# Questions at a Helix-Bound Surface: Designing a Binder for a DUF3658 Protein

The target is a DUF3658 domain-containing protein from unclassified Acidovorax.

Target sequence: MSRTKTSDFQLHEDIRCVGGESDNQEPDGPLSAGQQARIEALSQRQVAAADDALMSAAAPHWQKVARLVAEVMTSNWPNKPSGIADVYYAQRVDLLVQKGILEAQGDLRRMRFSEVRLAISQKPT

Starting binder design: EEEEEESDPDEELRRLYKRNEKEVRKAWEEAGEGEEGESDDEAADRVIRIMNRYNERKAEIEARKAQ

Co-folded model of the target and the binder:
Amino acid sequence: MSRTKTSDFQLHEDIRCVGGESDNQEPDGPLSAGQQARIEALSQRQVAAADDALMSAAAPHWQKVARLVAEVMTSNWPNKPSGIADVYYAQRVDLLVQKGILEAQGDLRRMRFSEVRLAISQKPT
Amino acid sequence: EEEEEESDPDEELRRLYKRNEKEVRKAWEEAGEGEEGESDDEAADRVIRIMNRYNERKAEIEARKAQ
Repeated sequence: MSRTKTSDFQLHEDIRCVGGESDNQEPDGPLSAGQQARIEALSQRQVAAADDALMSAAAPHWQKVARLVAEVMTSNWPNKPSGIADVYYAQRVDLLVQKGILEAQGDLRRMRFSEVRLAISQKPT
Repeated sequence: EEEEEESDPDEELRRLYKRNEKEVRKAWEEAGEGEEGESDDEAADRVIRIMNRYNERKAEIEARKAQ
């Protein structure tokens, strides 16, 4: 089994001691070929629906990304695609953070060890 | 538990869906009975594993159905 590269830790580990010890927290993925194919087949409407579902399930308090992903994977929402892996939803969470819709702490490449909440600009005023 | 596998893939998918729904519900119920926070995180991890397995089993049955 080839090991996963450790370079995926770069965003929040620039001060950390570099080593193999932090690799015992397995990063998300990789996607299988079948999982990737299903993701590549998603329509723009389905991608937007997944983003909307993530935003609707997100809370103003910190929660694990995995909890948010689990909620979205198990709930019903319009245009929900069939058979989509957890890693895809974690990737969309990362994009929502990049857009400033969510705030994050921890390593977003590891959904079980990172947290998100609705950004202040998304909270009611 | 009484079921032999029917040759009808739609029935296989229906049974798979029902079993998956029960497993997901149990995982969340255990979180609701345990301490908040940590048990929610453990339940979410379990739910993700259940859903990923479900997705792969569903894909296998759908591929057989398409043959």

Every structure and every binding outcome below is a computer prediction; nothing here has been measured in the laboratory.

## Helix 2 along the Ser82–Ala85 loop and Arg67

Begin with two neighbours on the binder's helix 2. Asn55 rests against the target's Gly83 and hydrogen-bonds to the backbone of Ile84, while Glu56 forms a salt bridge with the target's Arg38. The mutations are Asn55→Leu and Glu56→Asp, and the incumbent is the starting design. Is this variant predicted to bind the target more or less avidly than the incumbent?

Result: Less avidly, by a wide predicted margin; the incumbent stays. Leu55 touches Gly83 and Ala85 but loses the hydrogen bond, and Asp56 no longer holds Arg38. Nearby, the binder's Asn52 loses its hydrogen bonds to Asp86, and Ile48 loses Val69. A likely factor is that leucine's side chain cannot hydrogen-bond.

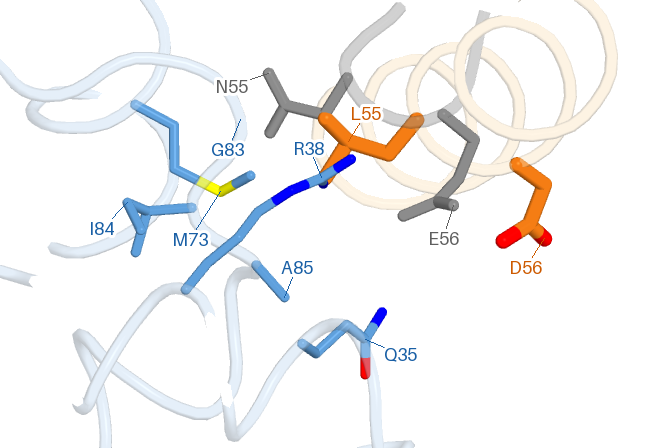
Asn55→Leu and Glu56→Asp, with the old side chains in gray, the new ones in orange and the target's residues, including Arg38, Gly83 and Ile84, in blue. The close-ups each come from a single predicted structure, whose polar contacts are dashed; the text follows the consensus of the predictions, so the two can differ.

Now move to the start of helix 2. Asp40 lies against the target's Arg67 and Asp41 against its Lys64, each with a salt bridge. Take Asp40→Leu, Asp41→Gln and, again, Glu56→Asp at the Arg38 contact. Which word fits the predicted binding: stronger or weaker?

Result: Weaker, and by a large predicted margin, so the incumbent is kept. Leu40 and Gln41 still touch Arg67 and Lys64, but both salt bridges are gone. This time Asp56 does keep its bridge to Arg38. The loss probably reflects two uncharged side chains facing two positive ones.

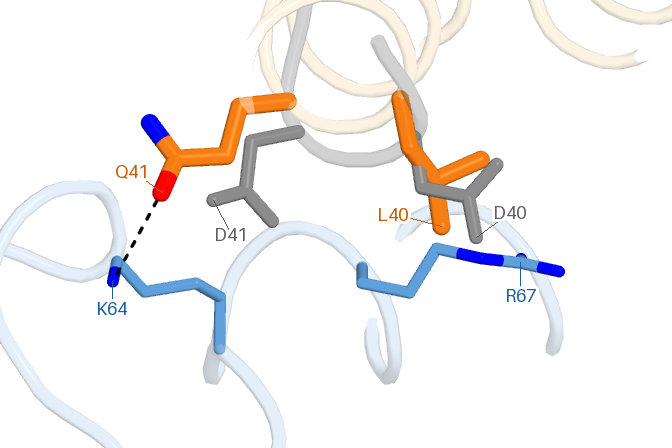
Asp40→Leu and Asp41→Gln beside the target's Lys64 and Arg67.

Next, consider size. Ala44, on helix 2, sits against the target's Arg67. Asn52, farther along the same helix, contacts Asp86 and hydrogen-bonds to both its side chain and its backbone. The mutations are Ala44→Leu and Asn52→Trp. Would they be likely to compromise the binder's predicted hold?

Result: Yes, severely, according to the prediction; the incumbent remains. The model does not settle on a placement that can be trusted, so the new contacts of Leu44 and Trp52 cannot be read. Both replacements are much bulkier than what they replace, and a shortage of room is one possible reason.

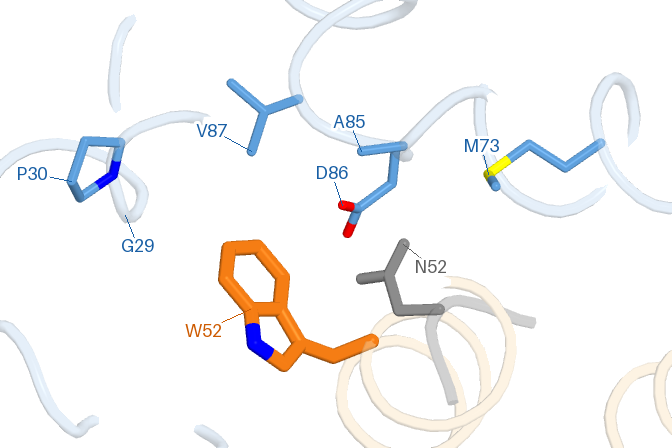
Asn52→Trp near target residues including Met73, Ala85 and Asp86.

Return to Asn55, with its contact to Gly83 and its hydrogen bond to the backbone of Ile84, and to Glu56, with its bridge to Arg38. Suppose the mutations are Asn55→His and Glu56→Gln. Do they help or hurt the predicted binding?

Result: They hurt it, though less drastically than the changes so far, and the incumbent stays. His55 still touches Gly83 but drops the hydrogen bond to Ile84. Gln56 makes no lasting contact with the target. Glutamine carries no charge, so it cannot replace the salt bridge to Arg38, a plausible part of the cost.

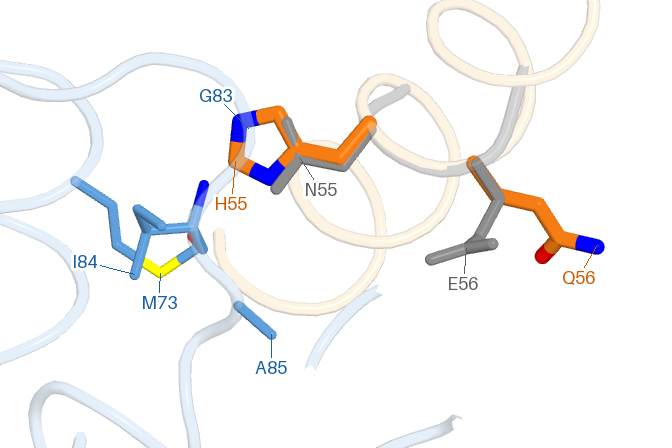
Asn55→His and Glu56→Gln near the target's Met73, Gly83, Ile84 and Ala85, with the old binder laid onto the new pose.

## Ile48 and the polar residues around it

Ile48 sits mid-helix on the binder's helix 2, touching the target's Ala66, Val69, Ala70 and Asp86. Combine Ile48→Val with Asp40→Lys, at the Arg67 salt bridge, and Glu56→Gln, at the Arg38 one. In the computational model, does this tighten or loosen the complex?

Result: It loosens the complex markedly, so nothing is carried forward. The binder shifts on the target. Val48 only grazes Ala66 and Asp86, Lys40 sits close to Arg67, and Gln56 has no lasting contact. Asp45 also loses its salt bridge with Arg112, and Lys58 its hydrogen bond to Ser82. Placing positive lysine beside positive arginine is a likely contributor.

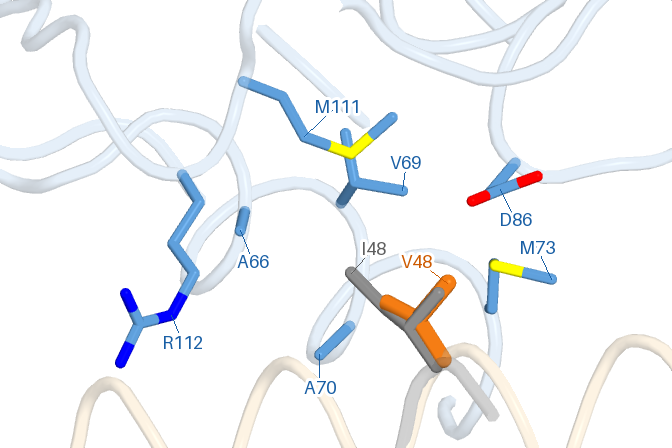
Ile48→Val among target residues including Ala66, Val69, Ala70 and Asp86.

What if Ala44, which rests against Arg67, becomes leucine in different company? Here Ala44→Leu is paired with Lys58→Arg. Lys58 lies farther along helix 2 and hydrogen-bonds to the target's Ser82. Is the variant predicted to bind more or less avidly than the incumbent?

Result: Far less avidly, by prediction; the incumbent holds its place. Arg58 keeps the hydrogen bond to Ser82, and Leu44 even adds contact with Ala66 to that with Arg67. But Ile48 loses Val69. The larger side chain may be crowding a well-filled area, which would suggest that more contact at one position need not mean a better fit overall.

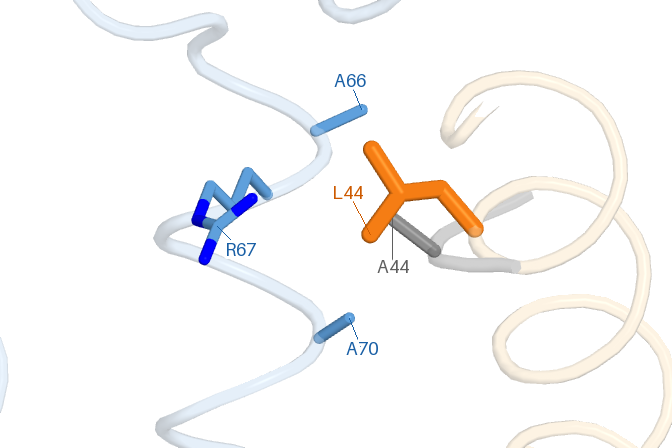
Ala44→Leu near the target's Ala66, Arg67 and Ala70.

Now three polar positions on helix 2 change together: Asn52→Asp, Glu56→Thr and Lys58→His. Asn52 hydrogen-bonds to Asp86's side chain and backbone, Glu56 bridges to Arg38, and Lys58 hydrogen-bonds to Ser82. Is the predicted binding stronger or weaker?

Result: Much weaker, and the incumbent stays. Asp52 now sits close to Asp86 without the hydrogen bonds, while Thr56 and His58 make no lasting contact. At position 52, two negative side chains near each other probably repel. The share owed to each mutation cannot be separated.

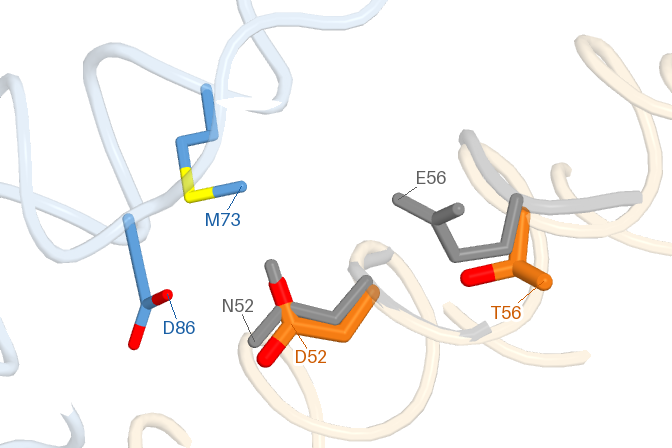
Asn52→Asp and Glu56→Thr near the target's Met73 and Asp86, with the old binder laid onto the new pose.

## The Arg112 side of helix 2

Asp45, on helix 2, lies against the target's Arg112 and forms a salt bridge with it. Combine Asp45→Leu with Asn55→Asp, at the Gly83 and Ile84 contact, and Ala59→Val, where the old alanine only brushes Arg38. Would these mutations probably compromise the hold on the target?

Result: Yes, the prediction says they would, and the incumbent is retained. Leu45 still touches Arg112 and Asp55 still touches Gly83, but the salt bridge and the hydrogen bond to Ile84 are lost. Val59 makes only light contact with Arg38, Ser82 and Gly83. Leucine's lack of charge is one likely reason.

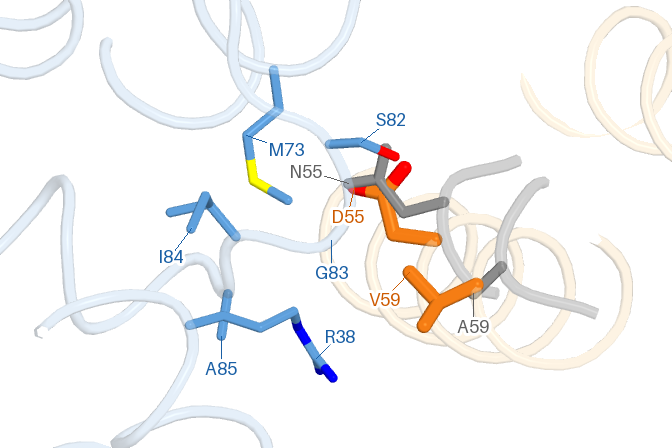
Asn55→Asp and Ala59→Val near target residues including Arg38, Gly83 and Ile84.

Keep Ala59→Val, but now add Asp45→Pro, again at the Arg112 salt bridge, and Ile48→Val, in the Ala66, Val69, Ala70 and Asp86 contact. Does this set help or hurt the predicted binding?

Result: Neither; it comes out about equal, and the incumbent is kept. Pro45 touches Arg112 without a salt bridge. Val48 gives up Ala66 and Val69 but meets Met73 while keeping Ala70 and Asp86. Val59 now rests firmly against Arg38, and Ala44 gains Ala66. The new nonpolar contacts may offset the lost charge pairing.

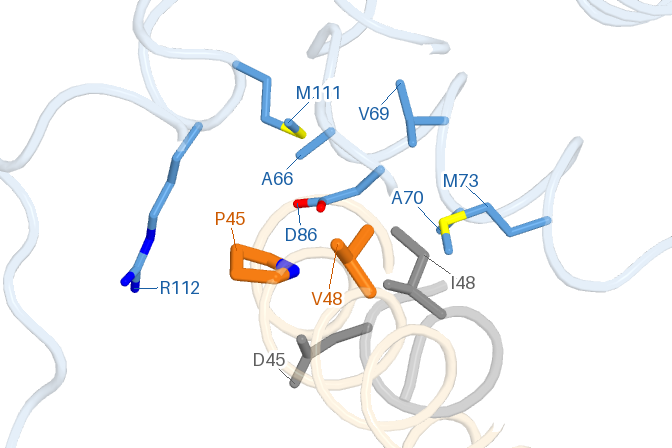
Ile48→Val and Asp45→Pro near target residues including Ala66, Ala70, Asp86 and Arg112.

Consider next a charge at position 48. The mutations are Ile48→Lys, replacing the isoleucine that touches Ala66, Val69, Ala70 and Asp86, and Asp41→Glu, replacing the aspartate that bridges to Lys64. In the model, does the complex tighten or loosen?

Result: It loosens by a large margin, and the incumbent stands. The binder shifts, Lys48 only grazes Thr74, and Glu41 has no lasting contact. Asp40 loses its bridge to Arg67, and Asp45 loses Arg112 altogether. A charged side chain probably suits this largely nonpolar patch poorly.

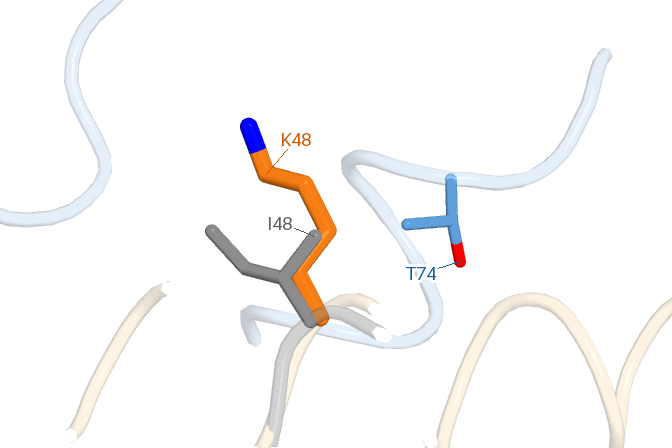
Ile48→Lys near the target's Thr74, with the old binder laid onto the new pose.

Can a longer acid do Asp45's work at Arg112? Asp45→Glu comes with Val47→Ile, where the valine touches the target's Ala70, and Ala59→Arg, where the alanine brushes Arg38. Is this design predicted to bind more or less avidly than the incumbent?

Result: Less avidly, so the incumbent remains. The binder shifts again: Glu45 and Arg59 make no lasting contact, Ile47 only skims Ala70, and Asn52 loses its hydrogen bond to Asp86's backbone. Glutamate keeps the negative charge, but here it does not meet its partner, which may be part of the cost.

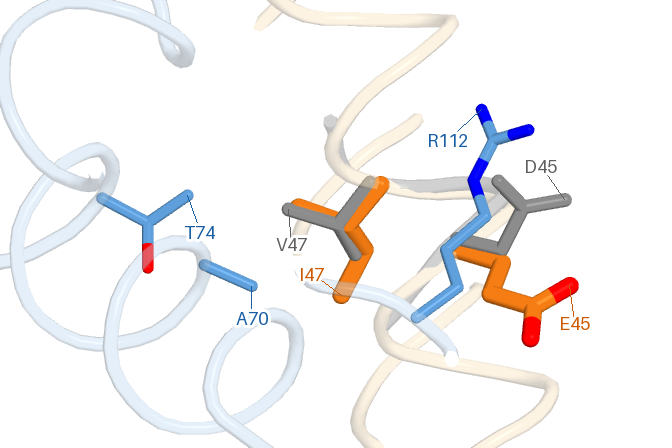
Val47→Ile and Asp45→Glu near the target's Ala70, Thr74 and Arg112.

Now try a small residue at the same place: Asp45→Ala, removing the side chain that bridges to Arg112. It is joined by Ala27→Val on helix 1, where the alanine has no lasting contact with the target. Is the predicted binding stronger or weaker?

Result: Weaker, and the incumbent stays. Ala45 still touches Arg112 but cannot form a salt bridge, and Val27 is as uninvolved as the residue it replaces. The missing charge pair is a reasonable suspect, though the proline design loses it too and ranks level.

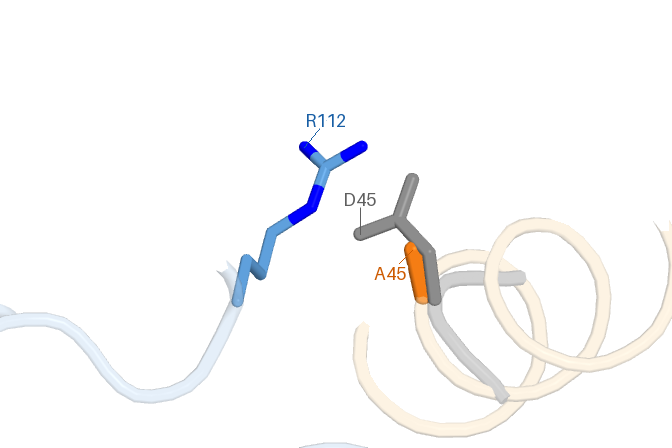
Asp45→Ala beside the target's Arg112.

## Helix 1 and the approach to helix 2

Cross to helix 1, where Trp28 rests against the target's Ala70. The mutations are Trp28→Arg, Gly37→Glu at the start of helix 2, where the glycine has no lasting contact, and Ala59→Val beside Arg38. Would they probably compromise the binder's hold?

Result: Unlikely; the hold is predicted to tighten. All three mutations are carried forward in a new incumbent. Arg28 contacts Thr74 and hydrogen-bonds to it, Val59 rests against Arg38, and Glu37 makes no lasting contact. Arginine can hydrogen-bond to a polar threonine, which may help, but the gain belongs to the set.

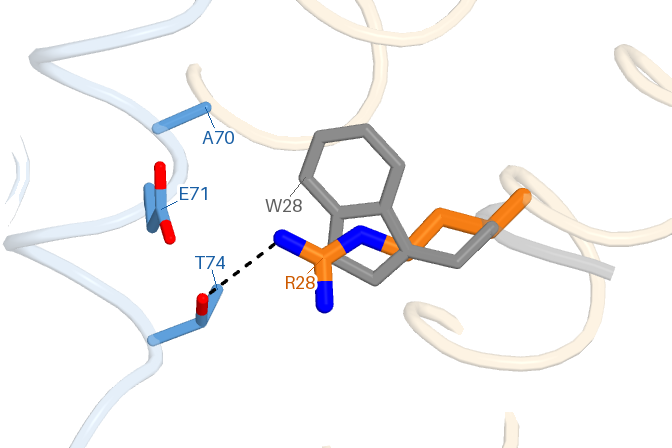
Trp28→Arg near the target's Ala70, Glu71 and Thr74.

What about residues away from the interface? Glu4→Asp and Glu33→Ala both lie in binder loops, and neither glutamate has lasting contact with the target. Do they help or hurt the predicted binding?

Result: Neither; the design ranks about level, and the incumbent is unchanged. Asp4 and Ala33 also stay clear of the target. With no contact gained or lost, the interface offers nothing to favour either version.

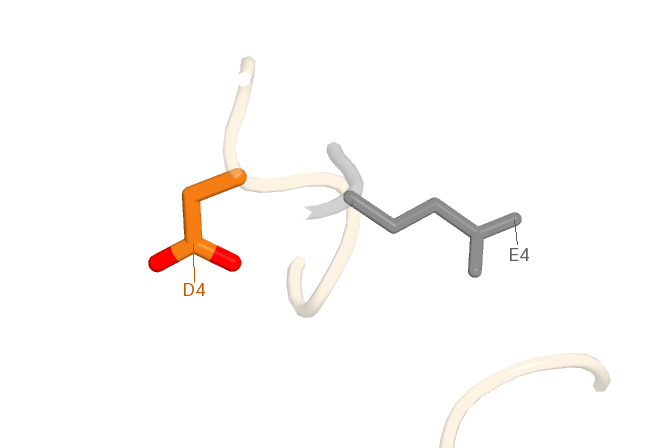
Glu4→Asp, with the old binder laid onto the new pose and no target residue close enough to be drawn.

Back to Arg67. In the current incumbent, Asp40 no longer has lasting contact with the target, unlike in the starting design. Take Asp40→Met, together with Glu36→Ser in the loop just before helix 2, where the glutamate is also uninvolved. Does the modelled complex tighten or loosen?

Result: It tightens, and both mutations join the incumbent. Met40 rests against Arg67, Asp41 gains a salt bridge with it, and Glu37's backbone hydrogen-bonds to it. Ser36 stays clear, and Arg28 loses its packing against Thr74. Here Met40 gives up no salt bridge of its own, and nearby acids can answer Arg67's charge, which may be why an uncharged residue is acceptable.

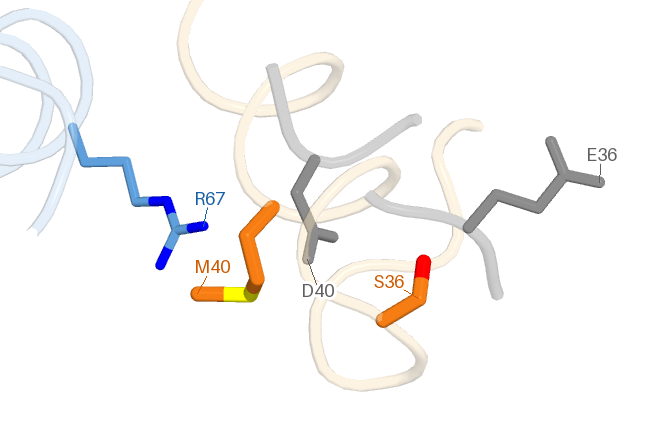
Asp40→Met and Glu36→Ser near the target's Arg67.

Finally, return to Ile48, which still touches Ala66, Val69, Ala70 and Asp86. Ile48→Leu is combined with Tyr17→Glu on helix 1 and Gly34→Leu in the loop, two positions without lasting target contact. Is the variant predicted to bind more or less avidly than the incumbent?

Result: Less avidly, and the incumbent stays. Yet Leu48 keeps every old contact and adds Met111, while Arg28 hydrogen-bonds to Ala70's backbone and packs against Thr74 again. Glu17 and Leu34 remain uninvolved. The contacts do not explain this result.

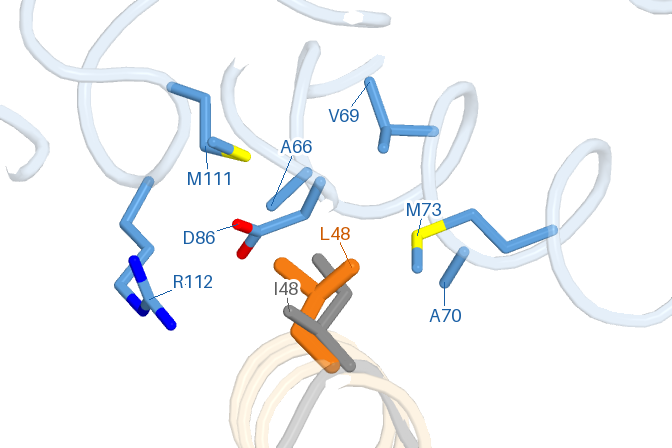
Ile48→Leu among target residues including Ala66, Val69, Ala70, Asp86 and Met111.

## The whole interface

The overall best design carries Trp28→Arg, Glu36→Ser, Gly37→Glu, Asp40→Met and Ala59→Val, and is predicted to bind better than the start.

Final binder sequence: EEEEEESDPDEELRRLYKRNEKEVRKAREEAGEGESEESMDEAADRVIRIMNRYNERKVEIEARKAQ

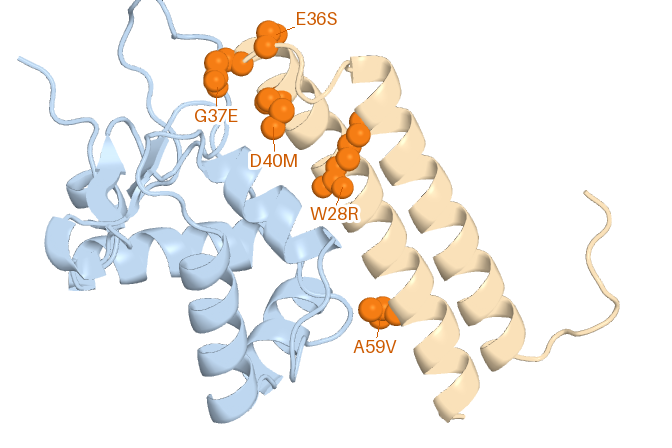
The whole final complex, with the target in pale blue, the binder in pale orange and the side chains that differ from the start as orange spheres.

What, then, does this target want from a binder? The predictions favor a helix 2 with a nonpolar centre and well-matched polar contacts around it. Ile48 is the central nonpolar residue, against Ala66, Val69, Ala70 and Asp86. Lysine there accompanies a large loss; valine appears in both a level design and a much worse one, so it may be tolerated in the right company. Val47 adds contact with Ala70. Position 44 seems to want a small residue, since both designs with leucine there fall far behind.

Asn52 and Asn55 suit Asp86 and the Gly83–Ile84 loop, and every design that replaces either is predicted to be worse. Avoiding an acid at 52, facing Asp86, is sensible. The positive residues Lys64, Arg67, Arg38 and Arg112 favor acids at 41, 37, 56 and 45, though the evidence always comes from combined mutations, and proline at 45 once ranks level. Position 40 depends on its surroundings: methionine works where neighbouring acids engage Arg67, whereas leucine or lysine appears in much weaker designs.

Arg28, reaching Thr74, and Val59, against Arg38, both belong to the best design. Valine at 59 also appears in a weaker one, so neither earns credit alone. Above all, the predictions favor judging the whole fit: extra contact at one position does not guarantee a better binder.